# A nanobody against a DUF1659 protein, side chain by side chain

Let us begin with a leucine. It sat on a helix of our target, a DUF1659 domain-containing protein from Alicyclobacillaceae, at the spot where the starting nanobody's CDR1, CDR2 and framework converged.

The target sequence: MAQTTELGRVLQLQFNVGTTSKGEIKVKNHNFPHVNPNVADDDLLAVGNALADLFSMPLYQVARTDQVALSVDSSSTVSTSSSSSTNSSGQAAQSNAASGA

The starting nanobody: QVQLVESGGGLVQAGASLRLSCAASGSFDEDEIGLLGWYRQAPGKQRELVAAIINPGSRTNYADSVKGRFTISRDRAKNMVYLQMNSLKPEDTAVYYCNFMQLYGERATESWGQGTQVTVSS

Predicted structure:
Amino acid sequence: MAQTTELGRVLQLQFNVGTTSKGEIKVKNHNFPHVNPNVADDDLLAVGNALADLFSMPLYQVARTDQVALSVDSSSTVSTSSSSSTNSSGQAAQSNAASGA
Amino acid sequence: QVQLVESGGGLVQAGASLRLSCAASGSFDEDEIGLLGWYRQAPGKQRELVAAIINPGSRTNYADSVKGRFTISRDRAKNMVYLQMNSLKPEDTAVYYCNFMQLYGERATESWGQGTQVTVSS
């Protein structure tokens, strides 16, 4: 079972800076690194919108990016969690996991 | 919770200068993502951004109507934010509010001052 280690979270403001000749929106990103990963998305969105108002470009989207490291679990298929107690809900789930971006 | 206290408002003649001050106290972290700035509200108008400083970094932004005349600055040691207002015009008449918003710990927080009146007579 793979283990994830959080490396960082970035608040990203995506600004509409025009369109291509094919009609696609050109996006310019502005990143604010070192976001506390325990901040609720509602709070992050509120700050992102407030910050976006300070730019002269129309806001396209407030986003966050999460970076995680993937590694073998010390209790994975090669080294099992049998070296520890049956904390199956904590170890088995990788529930921090939704590695969405 | 951050408390904000504005000072420096008053009645002045057109063309004069004023310097507004905003004293911040309480729990905050200057390295956290946020903004610190001045807004104003004239009678019968909506509150509008005048100038702000973004944390971290030092990016500033100004309303077009004040560019070249107003300067926002901060003194990190004193937890002060200043708005130097030069070449004041009657249309600058408004209540000026200091605002502070940031991600602090696991939450977004926002504070407003009580406001300081600026009146510019012709």

Every structure here was predicted, and every binding outcome was computed from those structures rather than measured. Residues were numbered sequentially along each chain, without an antibody scheme. Each trial changed the best design so far, which I will call the baseline.

## CDR3 and CDR1 around the target helix

The first trial was L103Y in CDR3, and the variant behaved in prediction as a compromised binder. Leu103 had rested against the target's Leu44 and Val47, whereas the tyrosine version could not be placed reliably. Perhaps the larger ring, with its polar tip, suited that aliphatic patch poorly.

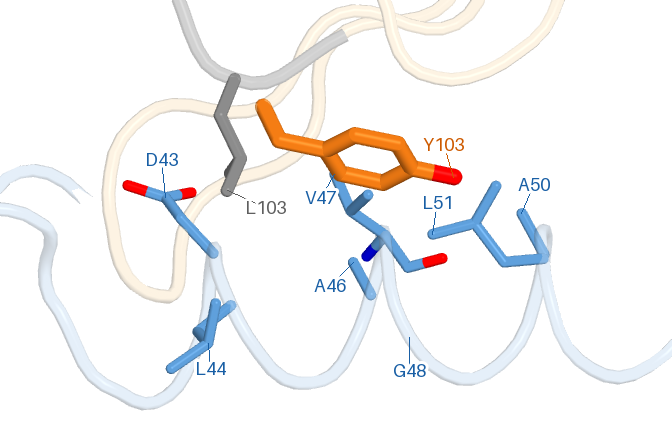
L103Y laid onto the earlier pose near target Leu44 and Val47, with the old side chain gray, the new one orange and target residues blue. These views use one predicted model apiece and draw its polar contacts as dashes; the text goes by what most predictions agree on, which may be fewer bonds.

Next came E106D, also in CDR3, and its predicted affinity seemed about the same as the baseline's. The shorter aspartate still touched the target's Asn38 but lost the glutamate's hydrogen bond to it, which suggested that the bond contributed little. Glu106 stayed.

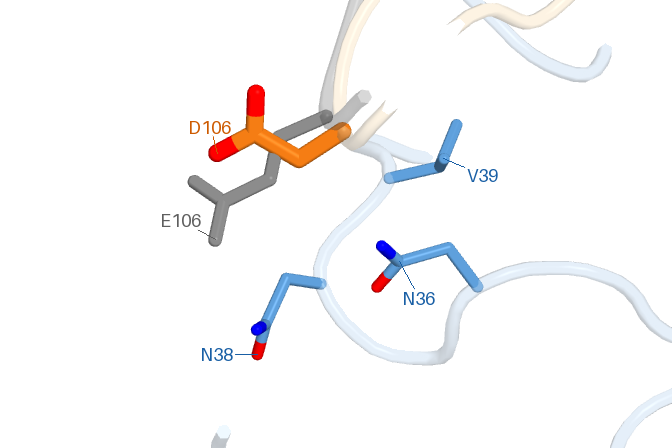
E106D beside target Asn36, Asn38 and Val39.

With G34F in CDR1, the modelled nanobody appeared to bind less tightly. Gly34 had only grazed the target's Leu51, and the variant had no dependable binding arrangement. There may have been no room for a ring.

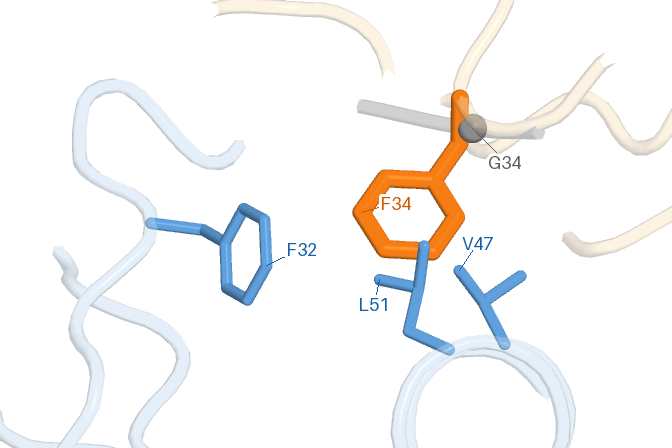
G34F overlaid on the earlier pose, with target Phe32, Val47 and Leu51.

Between the baseline and the CDR3 variant L103S, the better predicted binder was the baseline. No trustworthy pose emerged, but a small, polar serine presumably could not cover the target's Leu44 and Val47 as leucine had.

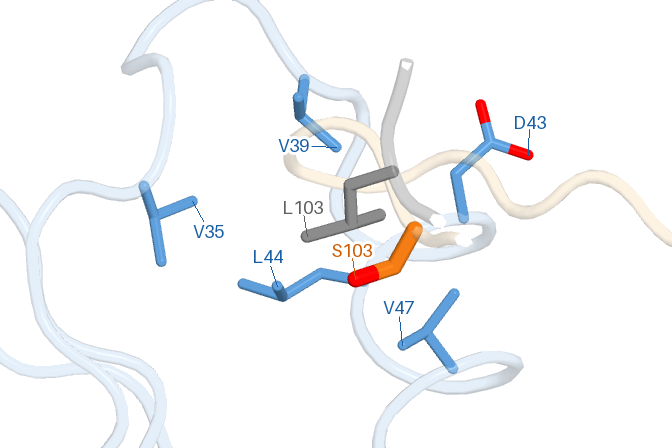
L103S overlaid on the earlier pose, with target Asp43, Leu44 and Val47.

As a result of R107W in CDR3, computed affinity decreased. Arg107 had formed a salt bridge with the target's Asp43, a pairing that neutral tryptophan cannot make. The lost charge was a plausible cause, although the variant's placement was uncertain.

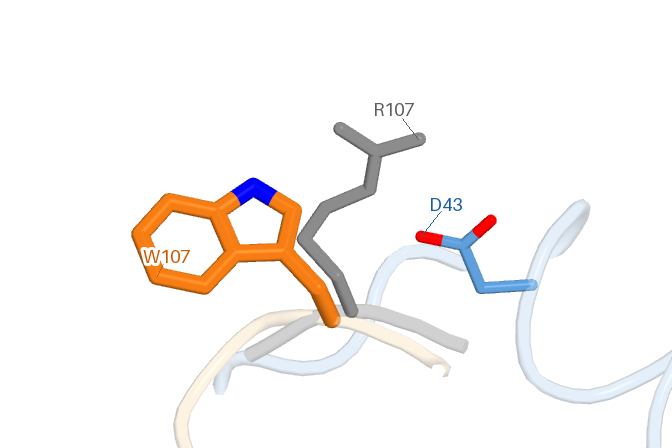
R107W beside target Asp43.

Back in CDR1, variant G34I was modelled as a poorer binder. Like phenylalanine, isoleucine left the complex unresolved. Together, these trials suggested that glycine's light touch on the target's Leu51 reflected tight clearance, or that the loop needed glycine's backbone freedom.

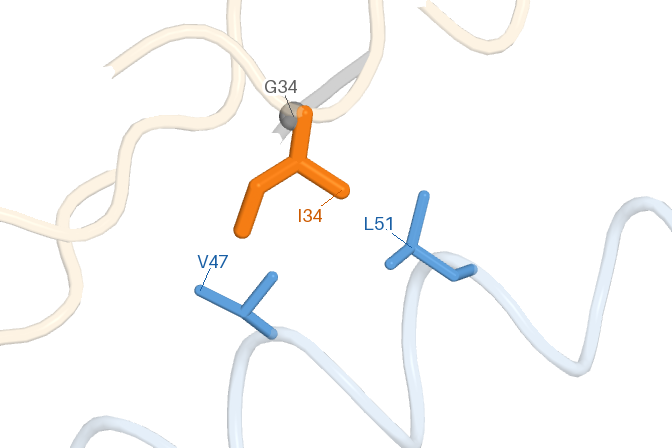
G34I overlaid on the earlier pose, with target Val47 and Leu51.

## The hydrophobic face of helix and strands

For the neighbouring CDR1 mutation I33W, predicted affinity seemed lower than the baseline's. Ile33 had nestled against Leu11 and Phe32 on the target's strands. Tryptophan may have been too bulky there, though no reliable pose was available to confirm a clash.

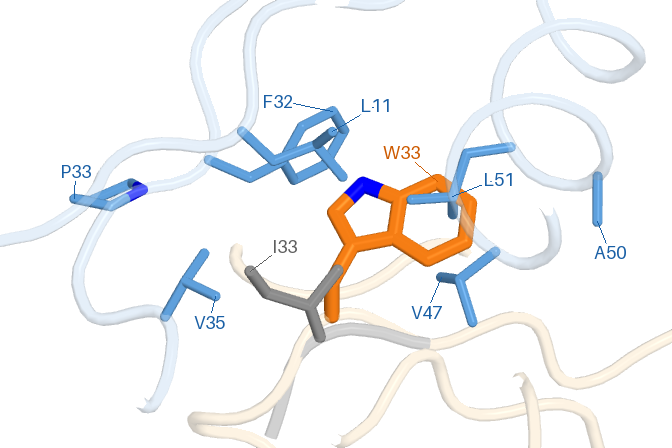
I33W overlaid on the earlier pose, with target Leu11, Phe32 and Leu51.

With I54K in CDR2, the nanobody was expected to hold the target less tightly. Its Ile54 had lain among the target's Phe32, Leu51, Phe55 and Leu54, our opening leucine. The variant found no convincing placement, probably because burying a charge among such oily groups is costly.

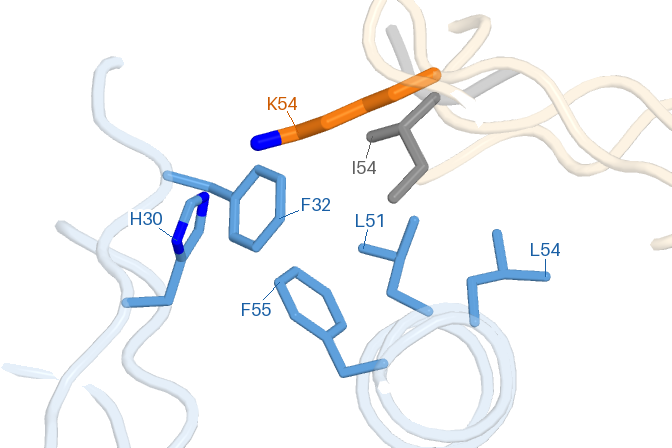
I54K overlaid on the earlier pose, with target Phe32, Leu51, Leu54 and Phe55.

Of the baseline and the CDR3 variant M101F, the better predicted binder was the variant. Met101 had leaned on the target's Ala46 and Val47; phenylalanine kept those contacts and reached Ala50 too. Small alanines leave a helix surface open, and a flat, rigid ring plausibly covered it better. Phe101 joined the baseline.

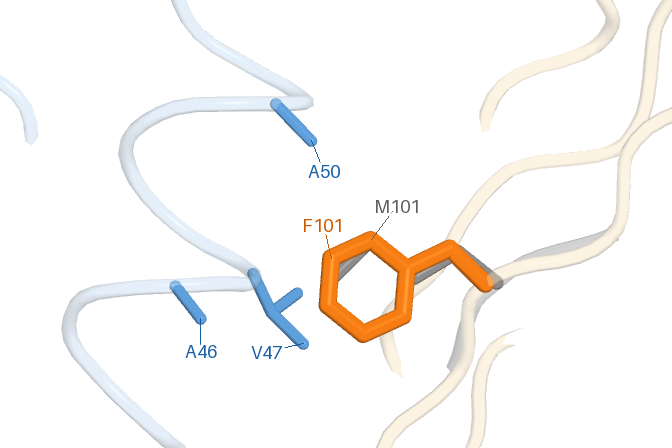
M101F beside target Ala46, Val47 and Ala50.

Following L35V in CDR1, computed affinity increased. Valine met the target's Ala50, Leu51 and Leu54 just as leucine had, so the contacts alone did not explain the gain. A shorter, less flexible side chain may have fitted more easily. This mutation was also carried forward.

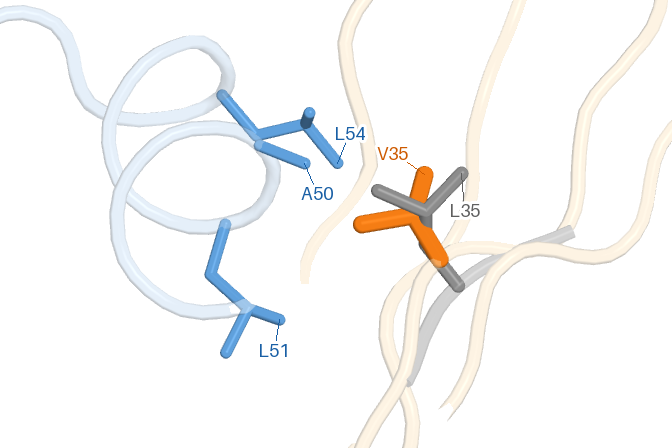
L35V beside target Ala50, Leu51 and Leu54.

## CDR2 and the target's phenylalanines

Variant R59I, in CDR2, behaved in prediction as an improved binder. Arginine had lain against the target's Phe55 without a salt bridge to the target, and isoleucine engaged both Phe55 and Leu54. A compact hydrocarbon probably matched that nonpolar surface better. The baseline now carried M101F, L35V and R59I.

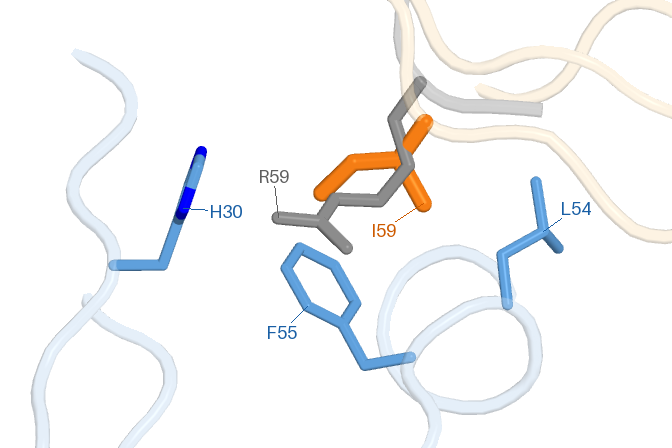
R59I beside target His30, Leu54 and Phe55.

For P56L in the same loop, modelled affinity seemed lower than that of this new baseline. Proline had rested on the target's Phe32, while leucine made no lasting contact. Elsewhere, the binder's Ile54 regained a contact with target Phe55 that had lapsed along the way, and its Asn61 hydrogen-bonded to the backbone of target Asp53. Apparently these did not compensate.

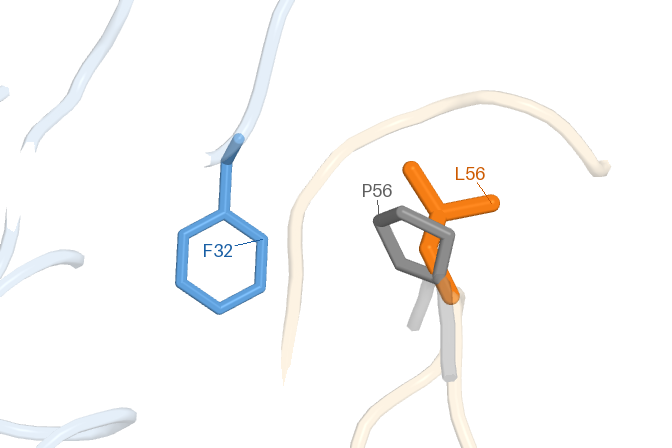
P56L beside target Phe32.

With G57E, one step along CDR2, the nanobody was predicted to bind less tightly. Glycine had no stable partner, whereas glutamate hydrogen-bonded to the target's His30 and touched Phe32. The binder's Ile54 also picked up target Phe55, and its Asn61 bonded to the backbone of target Leu54. But the binder's Val35, Pro56 and Ile59 lost their respective contacts with target Ala50, Phe32 and Leu54. My reading is that the new interactions came at the price of more valuable packing.

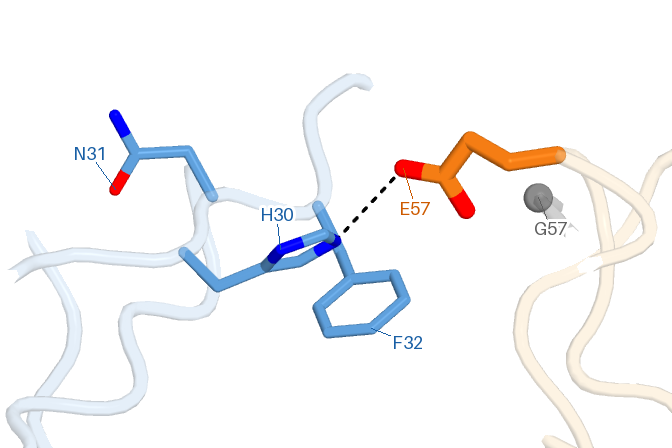
G57E beside target His30, Asn31 and Phe32.

Between the baseline and the CDR2 variant P56V, the computed advantage lay with the baseline. Valine only brushed the target's Phe32, while the binder's Ile54 and Asn61 made the same gains as with P56L. Since neither hydrophobic replacement matched proline, its ring may have both shaped the loop and fitted against Phe32.

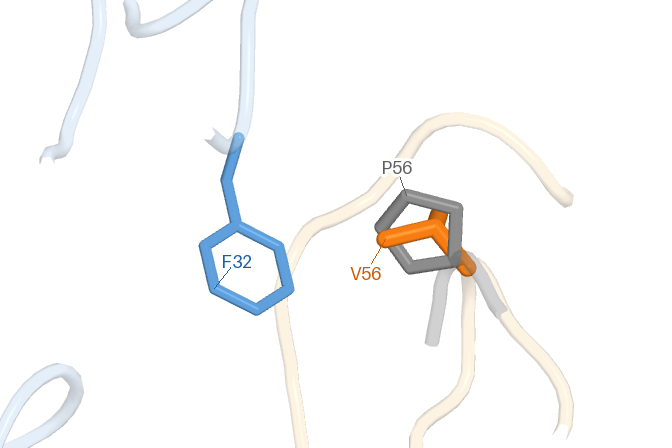
P56V beside target Phe32.

## The target's loop and the adjoining helix

After D31S in CDR1, predicted affinity roughly held. Aspartate and serine alike only skimmed the target's His34, and although the binder's Glu30 gained contact with that histidine, it brought no clear benefit. Asp31 stayed.

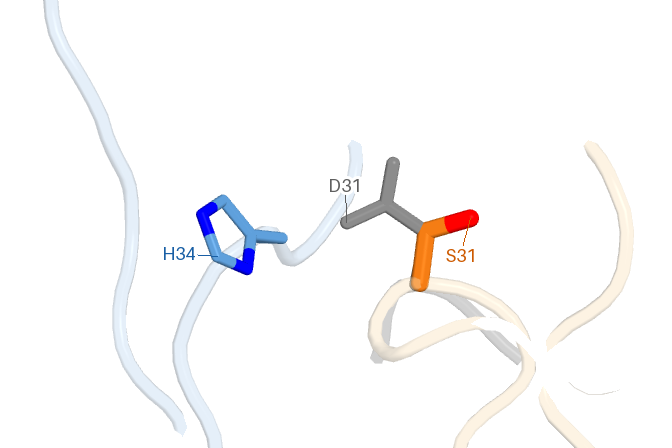
D31S beside target His34, with the old binder laid onto the new pose.

Variant G105S, in CDR3, was modelled as a severely compromised binder. The backbone hydrogen bond to the target's Asn36 survived, and the binder's Ile33 gained contact with target Leu51, but its Arg107 lost the salt bridge to target Asp43. Serine may have altered a turn that relied on glycine, displacing the nearby arginine.

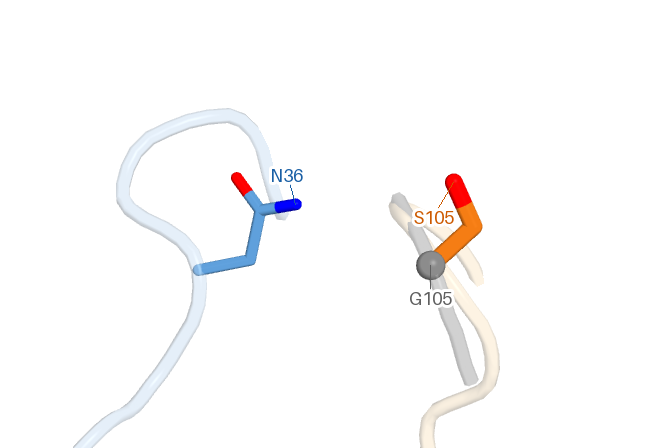
G105S beside target Asn36.

For L103Q in CDR3, predicted affinity seemed far lower than the baseline's. Glutamine offered a polar amide where leucine had met the target's Leu44 and Val47, and the variant could not be positioned with confidence. Taken with tyrosine and serine, it suggested that this patch needed a fully nonpolar partner, and that similar size was not enough.

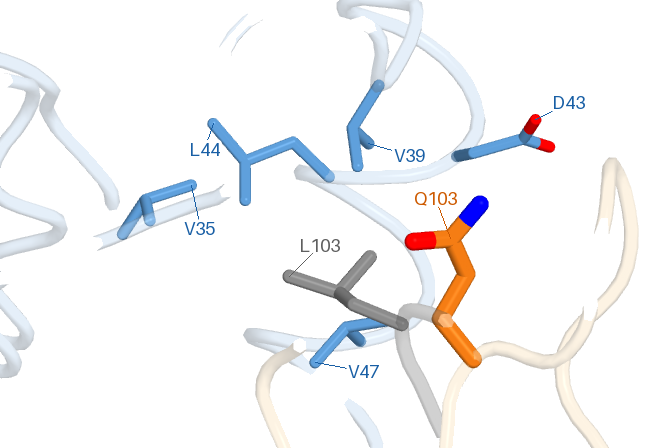
L103Q beside target Val35, Val39, Leu44 and Val47.

## The whole interface

The best design carried L35V, R59I and M101F. It was predicted to bind far better than the starting nanobody, with moderate confidence in the modelled interface.

Its sequence: QVQLVESGGGLVQAGASLRLSCAASGSFDEDEIGVLGWYRQAPGKQRELVAAIINPGSITNYADSVKGRFTISRDRAKNMVYLQMNSLKPEDTAVYYCNFFQLYGERATESWGQGTQVTVSS

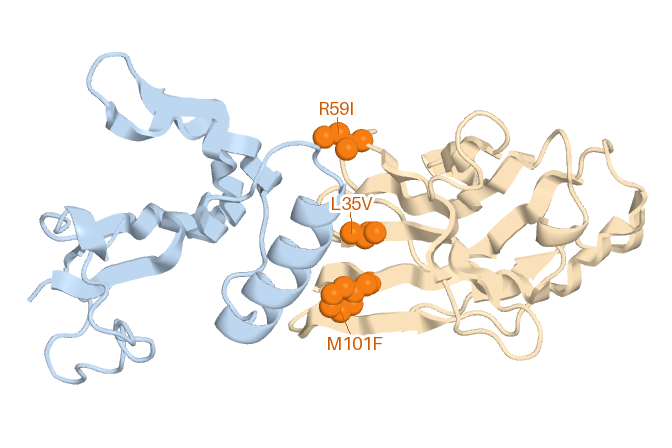
The final complex, with the target pale blue, the binder pale orange and the side chains changed by L35V, R59I and M101F as orange spheres.

So what did this target want? The predictions favored well-fitted hydrophobic side chains along its helix: the binder's Leu103 against target Leu44 and Val47, an aromatic Phe101 over target Ala46, Val47 and Ala50, and a compact Val35 against target Ala50, Leu51 and Leu54. Toward the target's Phe32 they favored the binder's Ile33, Ile54 and Pro56, with a nonpolar Ile59 meeting target Leu54 and Phe55. Among polar contacts, they favored keeping the binder's Arg107 paired with target Asp43, while its positions 31 and 106 tolerated the changes tried.

On the binder, the predictions argued against polar or charged groups at 54 and 103, a very large ring at 33, and the tested replacements of Gly34, Pro56, Gly57 and Gly105. Those glycines and that proline probably mattered for loop shape or clearance, even where they scarcely met the target.